# Reading the interface between an antibody Fv and holo-[acyl-carrier-protein] synthase

The target is holo-[acyl-carrier-protein] synthase from Neisseria meningitidis, the enzyme that attaches a phosphopantetheine arm to acyl carrier protein.

Target sequence: MIYGIGTDIVSLKRIIRLNKKFGQAFAGRILTPEELLEFPQAGKPVNYLAKRFAAKEAFAKAVGTGIRGAVSFRNIGIGHDALGKPEFFYGPALSKWLEEQGISRVSLSMSDEEDTVLAFVVAEK

The binder is an antibody Fv, with residues numbered sequentially along each chain rather than by an antibody scheme.

Starting design: VH: QVQLVQSGAEVKKPGASVKVSCKASGYTFTVRFIHWVRQAPGQGLEWMGYINLKNGKAKYNEKFKGKATMTSDTSASTAYMELSSLRSDDTAVYYCARPFYDNDLLQMYWGQGTTVTVSS VL: DIVMTQSPSTLSASVGDRVTITCKASQSISTLLAWYQQKPGKAPKLLISDATSLQSGVPSRFSGSGSGTEFTLTISSLQPDDFATYFCQQLLRAPATFGQGTKLEIK

Structure prediction before any mutation:
């Protein structure tokens, strides 16, 4: 049963502007510890940031809170399964919060085109 | 709360190997990455790398490639670190740790440490 | 690798003193710096994250400052419980290197 859905569209130009304005601080604000340690080896750093930004915003919309409290950029991570499919991972506070809301699974799909990244998130109860 | 419980102290001879375990417990969404940190006697802390418990993929500090092998047992929520071809300078306390953000504040859970002593 | 250099290596001070410990990064790490306290035989304890953010349960006499390449940990009024070794760690990129440590000795 669907708890909620969320979508977000991010232009790479927006991420370029944020990255110029904040420099290293932008990545540090939106990435989990492991994402940040991985980030220097990303082949397309702006695209890496855009995908994470869009996915985390879409997550926040799907669970209905926006970015606040336990639903925070650095508490939501994006990894990939053995088949390369994107999936979320969480810190303990967000995991606990999701359980308390009755959310059993949160699915992620992403698409990108030249200048734009889209994230689509479905939360299930 | 996340808890990290490590295996007990080990005494080994040079040339042997040792496998240290770190069992994570807590909420089902919570433990995906385990970091390893070593501390030689009277010395500072050294980051060794991390492992993803879900898929078994590890990222190593280059310094420890060939010495350390990180593995996991996803069903047991347990990370392992094997040290091969032990030498006396591998004597250290080995910690597992879990960094994560909670309400935009970094948290850190540490295992109790596993002392590995290599002596002839 | 990003080299983290702490100073001083050893610091002697009296109860009630204000002490500072510095940590210098070989390249900018923004604010991605943590401070730890470690007592003999114990795992490190996180005191401050993101250069300035005090952890829950850590006394307010501890504070952190800095960004970029230079960071300080300050204890405003040293207490007997503050005898320990202090480490900084950068969390910007792998390897997530630590400073060499500062041993704080209380007279």
């Amino acid at each position: 049963m669907i708890y909620g859905i969320g979508t977000d569209i991010v232009s790479l130009k927006r991420i370029i502007r944020l990255n110029k304005k904040f420099g290293q601080a932008f990545a540090g604000r939106i990435l989990t510890p492991e994402e940040l340690l991985e980030f220097p080896q990303a082949g397309k750093p702006v695209n890496y940031l855009a995908k994470r930004f869009a996915a985390k915003e879409a997550f926040a919309k799907a669970v209905g809170t926006g970015i606040r409290g336990a639903v925070s950029f650095r508490n939501i991570g994006i990894g990939h399964d053995a088949l390369g499919k994107p999936e979320f991972f969480y810190g303990p506070a967000l995991s606990k919060w999701l359980e308390e809301q009755g959310i059993s699974r949160v699915s992620l799909s992403m698409s990108d085109e030249e200048d734009t990244v889209l994230a689509f998130v479905v939360a299930e109860k | 709360q996340v808890q990290l419980v490590q295996s007990g102290a080990e005494v080994k001879k040079p040339g042997a190997s040792v496998k240290v375990s770190c069992k994570a417990s807590g909420y089902t969404f919570t433990v995906r990455f385990i970091h390893w940190v070593r501390q030689a006697p009277g010395q500072g802390l050294e980051w060794m790398g991390y492992i993803n418990l879900k898929n078994g993929k590890a990222k190593y500090n280059e310094k420890f490639k060939g010495k350390a092998t990180m593995t996991s047992d996803t069903s047991a929520s347990t990370a392992y670190m094997e040290l091969s071809s032990l030498r006396s300078d591998d004597t250290a306390v080995y910690y597992c740790a879990r960094p994560f953000y909670d309400n935009d504040l970094l948290q850190m859970y540490w295992g109790q440490g596993t002392t590995v002593t290599v002596s002839s | 690798d990003i080299v983290m250099t702490q100073s001083p290596s050893t610091l002697s001070a009296s109860v009630g003193d204000r002490v500072t410990i510095t940590c210098k990064a070989s390249q900018s790490i923004s604010t991605l710096l943590a401070w730890y306290q470690q007592k003999p035989g114990k795992a490190p304890k996180l005191l401050i994250s993101d250069a300035t953010s005090l952890q829950s349960g850590v006394p307010s006499r501890f504070s952190g400052s800095g960004s970029g390449t230079e960071f300080t940990l300050t204890i405003s009024s040293l207490q007997p419980d503050d005898f320990a070794t202090y480490f900084c760690q950068q969390l910007l990129r792998a390897p997530a290197t630590f400073g060499q440590g500062t041993k704080l000795e209380i007279k």

The site on the target combines a helical stretch from Q24 to Q41, the nearby R74, strands bearing H80, E87 and F89, and a helix beginning at P92. Binder residues always carry a VH or VL label here, and unlabelled residues are the target's.

Every structure and outcome below is a computed prediction, not a laboratory measurement. Each round is compared with the baseline, the best design so far, and its mutations are carried forward only if they improve on it.

## The aromatic contacts at E34 and the CDR-H3 loop

In round 1, with VH F33Y + VL I29V, the binder is predicted to bind more tightly. VH Y33 in CDR-H1 rests against E34 and F89 as the phenylalanine does, while adding a hydroxyl that may suit this partly polar surface. VL position 29 in CDR-L1 only grazes Q24 with either side chain, and VL L92 gains contact with L36. Neither mutation can be credited alone, and both enter the baseline.

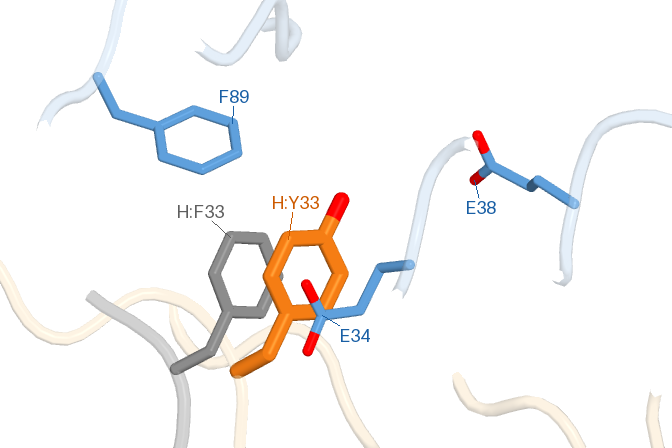
VH F33Y beside E34, E38 and F89, with the old side chain gray, the new one orange and target residues blue. In every panel, a dashed line is a polar contact in that particular model; a bond that most other predictions lack is treated as absent in the text.

In round 2, VH M108A leaves the Fv a far weaker predicted binder. This CDR-H3 methionine has no consistent contact with the target, yet the alanine variant cannot be placed reliably. Contacts do not explain the loss, though the methionine may support the loop from within. The baseline stands.

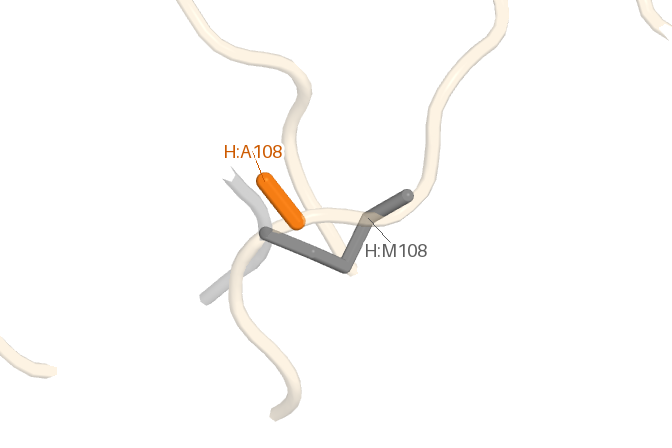
VH M108A, with the baseline superimposed on the variant and no target residue near enough to draw.

If the binder undergoes VH P99R + VH N103W + VL A94S in round 3, its complex is expected to form far less readily. In the baseline, VH P99 lies against P33, VH N103 skims G69, A70, N75 and A93, and VL A94 meets L37. The variant has no dependable binding arrangement. Losing a rigid proline or adding a bulky indole could distort CDR-H3, but the effects cannot be separated. All three mutations are dropped.

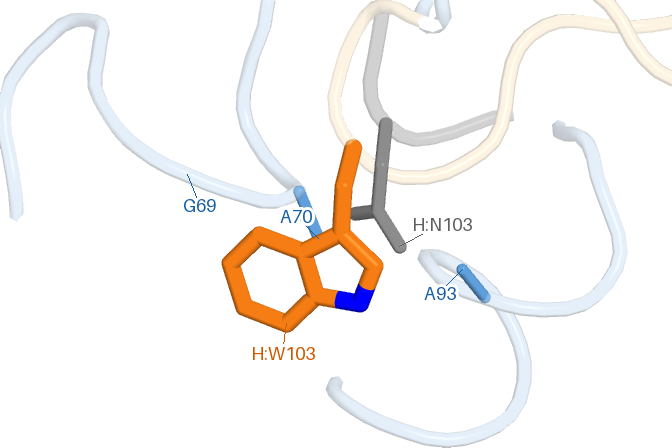
VH N103W with G69, A70 and A93.

## Around L37

In round 4, with VH Y50A, the modelled binder holds the target less tightly. The CDR-H2 tyrosine covers E34 and L37, whereas alanine hardly reaches L37. VH Y33 and VH H35 now meet L37, and VH Y33 hydrogen-bonds to E38. In exchange, VH Y33 leaves F89, VH H35 loses its hydrogen bond to E34, and VL L32 leaves L36. The large ring seems to fill space that its neighbors cannot cover without cost, and the baseline keeps it.

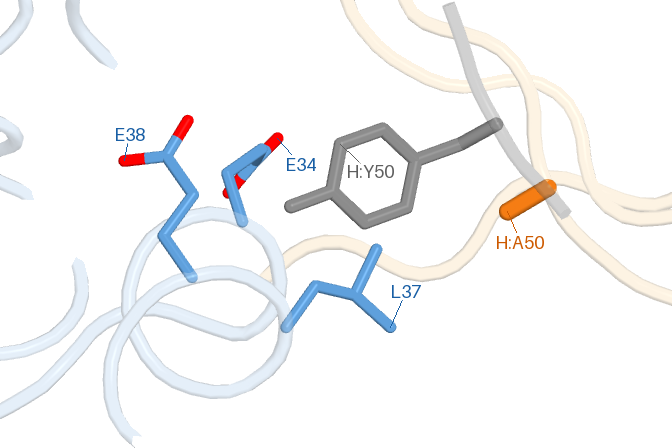
VH Y50A with E34, L37 and E38.

In round 5, VL R93W makes the Fv a much weaker binder by prediction. The CDR-L3 arginine only brushes Q24, L37 and P40, but with tryptophan no trustworthy complex emerges. Such light contacts explain little; a broad, rigid ring may fit poorly where a flexible polar chain can turn toward water. The mutation is discarded.

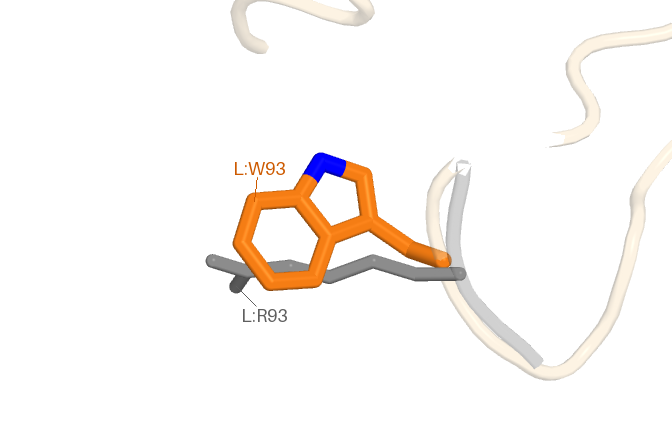
VL R93W, with the baseline overlaid on the variant and no target residue within drawing range.

## The tip of CDR-H3

With VH D102L + VH N103F in round 6, the complex is predicted to form much less readily. VH D102 sits against A93 and hydrogen-bonds to its backbone, which a leucine side chain cannot do. The variant docks differently, with VH L102 just reaching E38 and Q41, and VH F103 against Q41, A42 and Y48. This suggests that a hydrophobic tip suits the original site poorly. Neither mutation is kept.

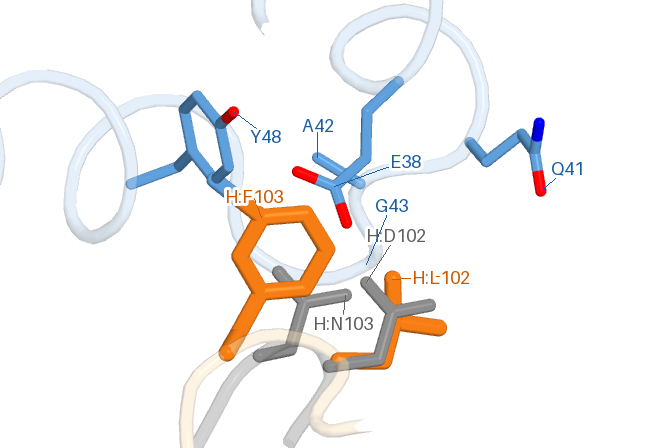
VH D102L + VH N103F with E38, Q41, A42, G43 and Y48, the baseline overlaid on the variant's pose.

In round 7, with VH R32V + VH N103D + VL R93Q, computed binding is far looser. VH R32 in CDR-H1 pairs with E87 and leans on F89, while the valine makes no lasting contact. The Fv again shifts, leaving VL Q93 near L83. VH D103 forms salt bridges with K44 and K51 and a hydrogen bond to N47, but also approaches the like-charged D112. New salt bridges in a different pose need not mean a better interface. No single mutation can be blamed, and the baseline is unchanged.

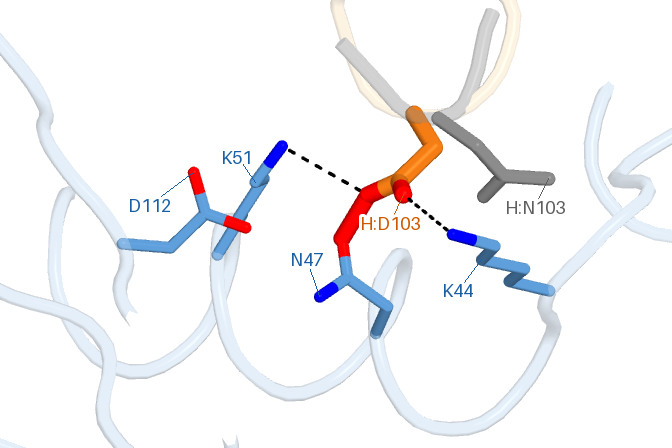
VH N103D with K44, N47, K51 and D112, the baseline overlaid on the variant's pose.

## The edges of the site

In round 8, VH F29S + VL T31D + VL A94L leaves the Fv a slightly stronger predicted binder. VH F29 in CDR-H1 lies on G91 and P92, whereas serine only grazes S95. In CDR-L1, VL D31 forms a salt bridge with R29 where threonine has no regular partner. VL L94 keeps the alanine's contact with L37 and offers it more hydrophobic surface. VH Y50 and VH K59 also engage E38. Any of these changes could contribute, and all three mutations join the baseline.

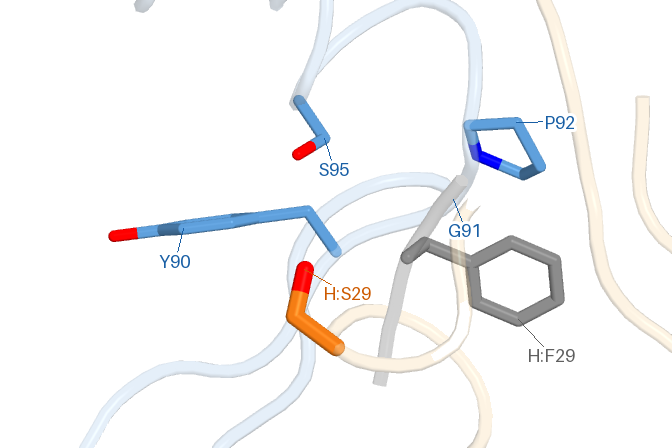
VH F29S with Y90, G91, P92 and S95.

## The CDR-H3 aspartates

If the binder takes VH D102W + VL S30Y in round 9, its complex is expected to form far less readily. In this baseline, VH D102 hydrogen-bonds with N75 and A93, and VL S30 nestles against Q24. With the two aromatics, the Fv's placement becomes uncertain. Either could crowd its site, although the echo of round 6 suggests that the small, polar aspartate matters. Both are dropped.

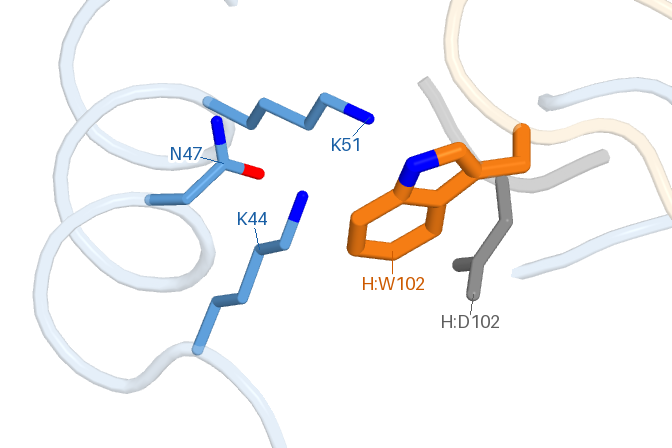
VH D102W with K44, N47 and K51, the baseline superimposed on the variant.

In round 10, with VH R98M + VH D104F, the binder is predicted to bind far less tightly. VH D104 forms a salt bridge with R74. VH R98 only skims P92 in this baseline, though it pairs with E34 in the starting design. The variant finds no convincing orientation, plausibly because neutral, hydrophobic side chains cannot supply these charge pairs. Their separate costs are unknown, and the baseline stands.

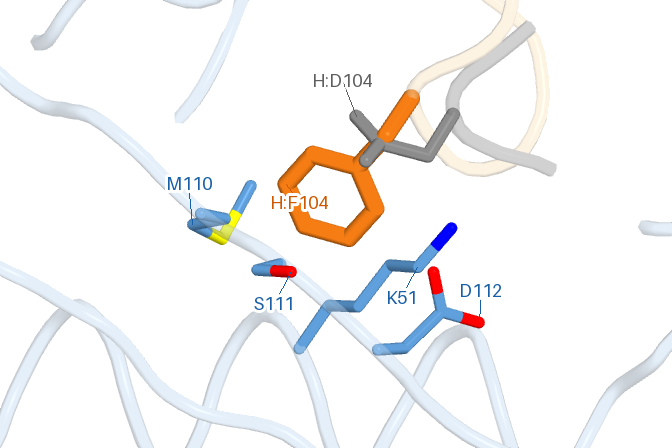
VH D104F with K51, M110, S111 and D112, the baseline superimposed on the variant.

## Beside P92 and P40

In round 11, VH F100M + VL R93Q leaves the Fv about as good a binder in the prediction. Methionine takes over the phenylalanine's contact with P92, suggesting that a nonaromatic hydrophobe can serve at this CDR-H3 position. VL Q93 touches P40 more lightly than arginine does. Gains at K96, Y90 and Q24 accompany the loss of the salt bridges to R29 and of the contact between VL L92 and L36. Neither mutation is carried forward.

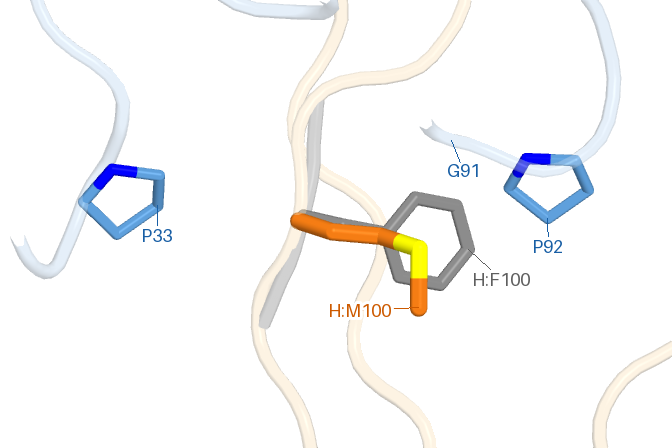
VH F100M with P33, G91 and P92.

## The strands bearing H80 and E87

After VH K54T + VH N55K in round 12, the modelled complex forms about as readily. In CDR-H2, VH T54 gives up the lysine's salt bridge with E87, while VH K55 reaches H80, which the asparagine does not steadily touch. VH T30 gains Y90, and the bridges to R29 disappear. The gains and losses may cancel, and the baseline stays.

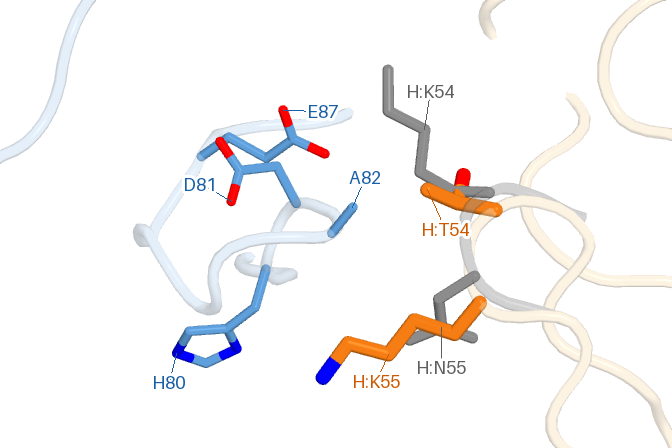
VH K54T + VH N55K with H80, D81, A82 and E87.

In round 13, with VH N52D, the binder is predicted to bind slightly more tightly. The asparagine has no stable target contact, and the aspartate only brushes H80. However, VH N55 now hydrogen-bonds to the H80 backbone, and the VL S30 backbone bonds to Q24. Hydrogen bonds to Q41 and A70 are lost, as is the bridge from VL D50 to R29. The small benefit may be indirect, perhaps through the shape of CDR-H2. The mutation enters the baseline.

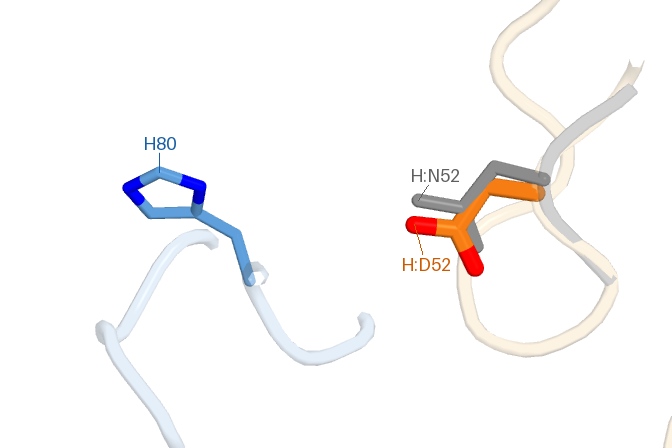
VH N52D beside H80.

In round 14, VH R32V leaves a roughly equal predicted binder. Valine keeps the contact with F89 but cannot make the arginine's salt bridge with E87 or hydrogen bond to the H80 backbone. Elsewhere, contacts with Y90, G91 and A70 appear and a hydrogen bond to Q24 goes. The charge seems dispensable in this baseline, so its loss is a doubtful explanation for round 7. The mutation is not adopted.

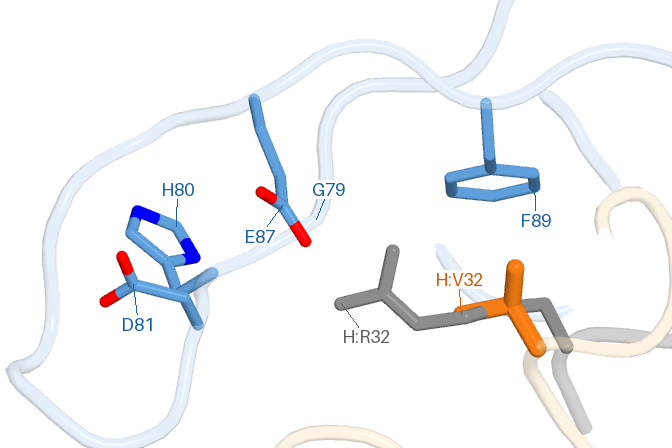
VH R32V with G79, H80, D81, E87 and F89.

## CDR-L3 and the CDR-H1 rim

If the binder undergoes VL R93Q alone in round 15, its complex is expected to form about as readily. Arginine rests on P40, while glutamine only skims L37 and P40. VL L32 gains G28 and VL L94 makes a backbone hydrogen bond with L37, but VL L92 leaves L36. Read with round 5, this suggests that a flexible, polar side chain matters more here than charge. The baseline keeps arginine.

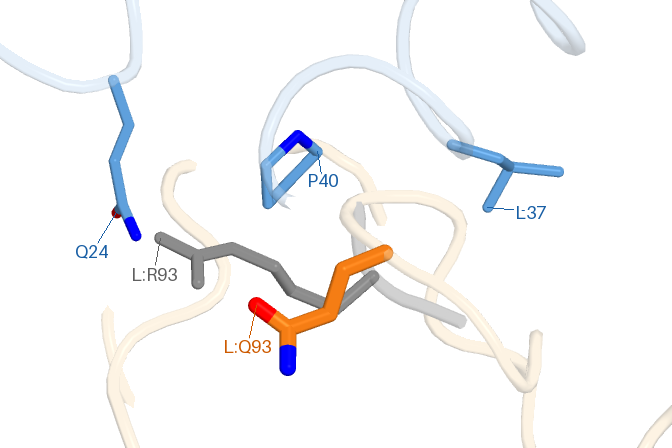
VL R93Q with Q24, L37 and P40.

In round 16, with VH T30N + VL L91F, computed binding is about as tight. VH N30 trades the threonine's packing against G91 and P92 for a hydrogen bond to S95. VL F91 settles on P33, whereas leucine lightly touches L36 and L37. Contacts with E99 and G28 appear, but VH Y50 and VH K59 release E38. The exchange seems even, and neither mutation is kept.

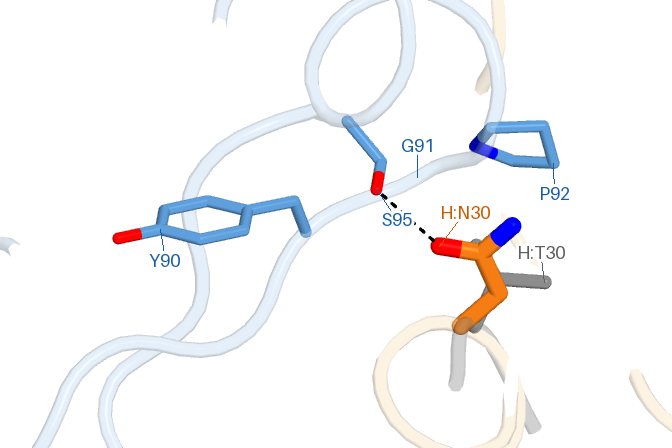
VH T30N with Y90, G91, P92 and S95.

## The whole interface

The best design is the baseline from round 13, carrying VH F29S + VH F33Y + VH N52D + VL I29V + VL T31D + VL A94L. It is predicted to bind far better than the start, and its interface is modelled with confidence.

Final design: VH: QVQLVQSGAEVKKPGASVKVSCKASGYTSTVRYIHWVRQAPGQGLEWMGYIDLKNGKAKYNEKFKGKATMTSDTSASTAYMELSSLRSDDTAVYYCARPFYDNDLLQMYWGQGTTVTVSS VL: DIVMTQSPSTLSASVGDRVTITCKASQSVSDLLAWYQQKPGKAPKLLISDATSLQSGVPSRFSGSGSGTEFTLTISSLQPDDFATYFCQQLLRLPATFGQGTKLEIK

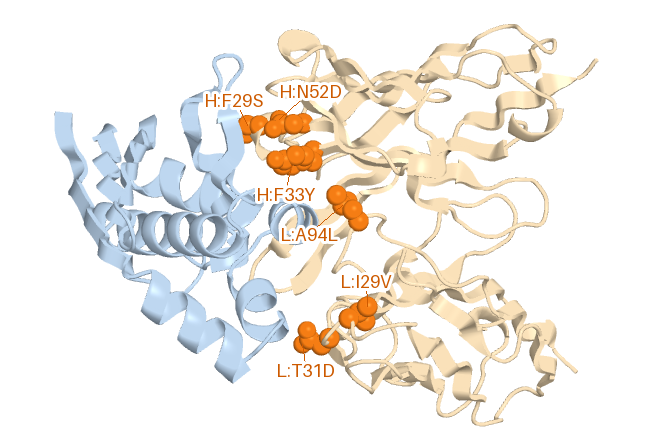
The final complex, with the target pale blue, the binder pale orange and side chains that differ from the start as orange spheres.

The predictions favor aromatic side chains over the target's helical face: VH Y33 against E34 and neighboring F89, VH Y50 across E34, L37 and E38, and the untested VH Y101 on P33 and R74. Leucines at VL 32, 92 and 94 cover L36 and L37. Polar partners complete the site, with VH H35 and VH R98 meeting E34, VH D104 and VL D50 pairing with R74, VH D102 bonding to the A93 backbone, and VL S28 and VL S30 holding Q24. Aspartate is slightly preferred to asparagine at VH 52.

There is more latitude at VH 30, 32, 54, 55 and 100 and at VL 91, and VL 93 accepts glutamine. The predictions disfavor alanine at VH 50 or VH 108 and tryptophan at VL 93. On the evidence of combined mutations, they also favor keeping VH 102 to 104 small and polar, free of bulky hydrophobic side chains.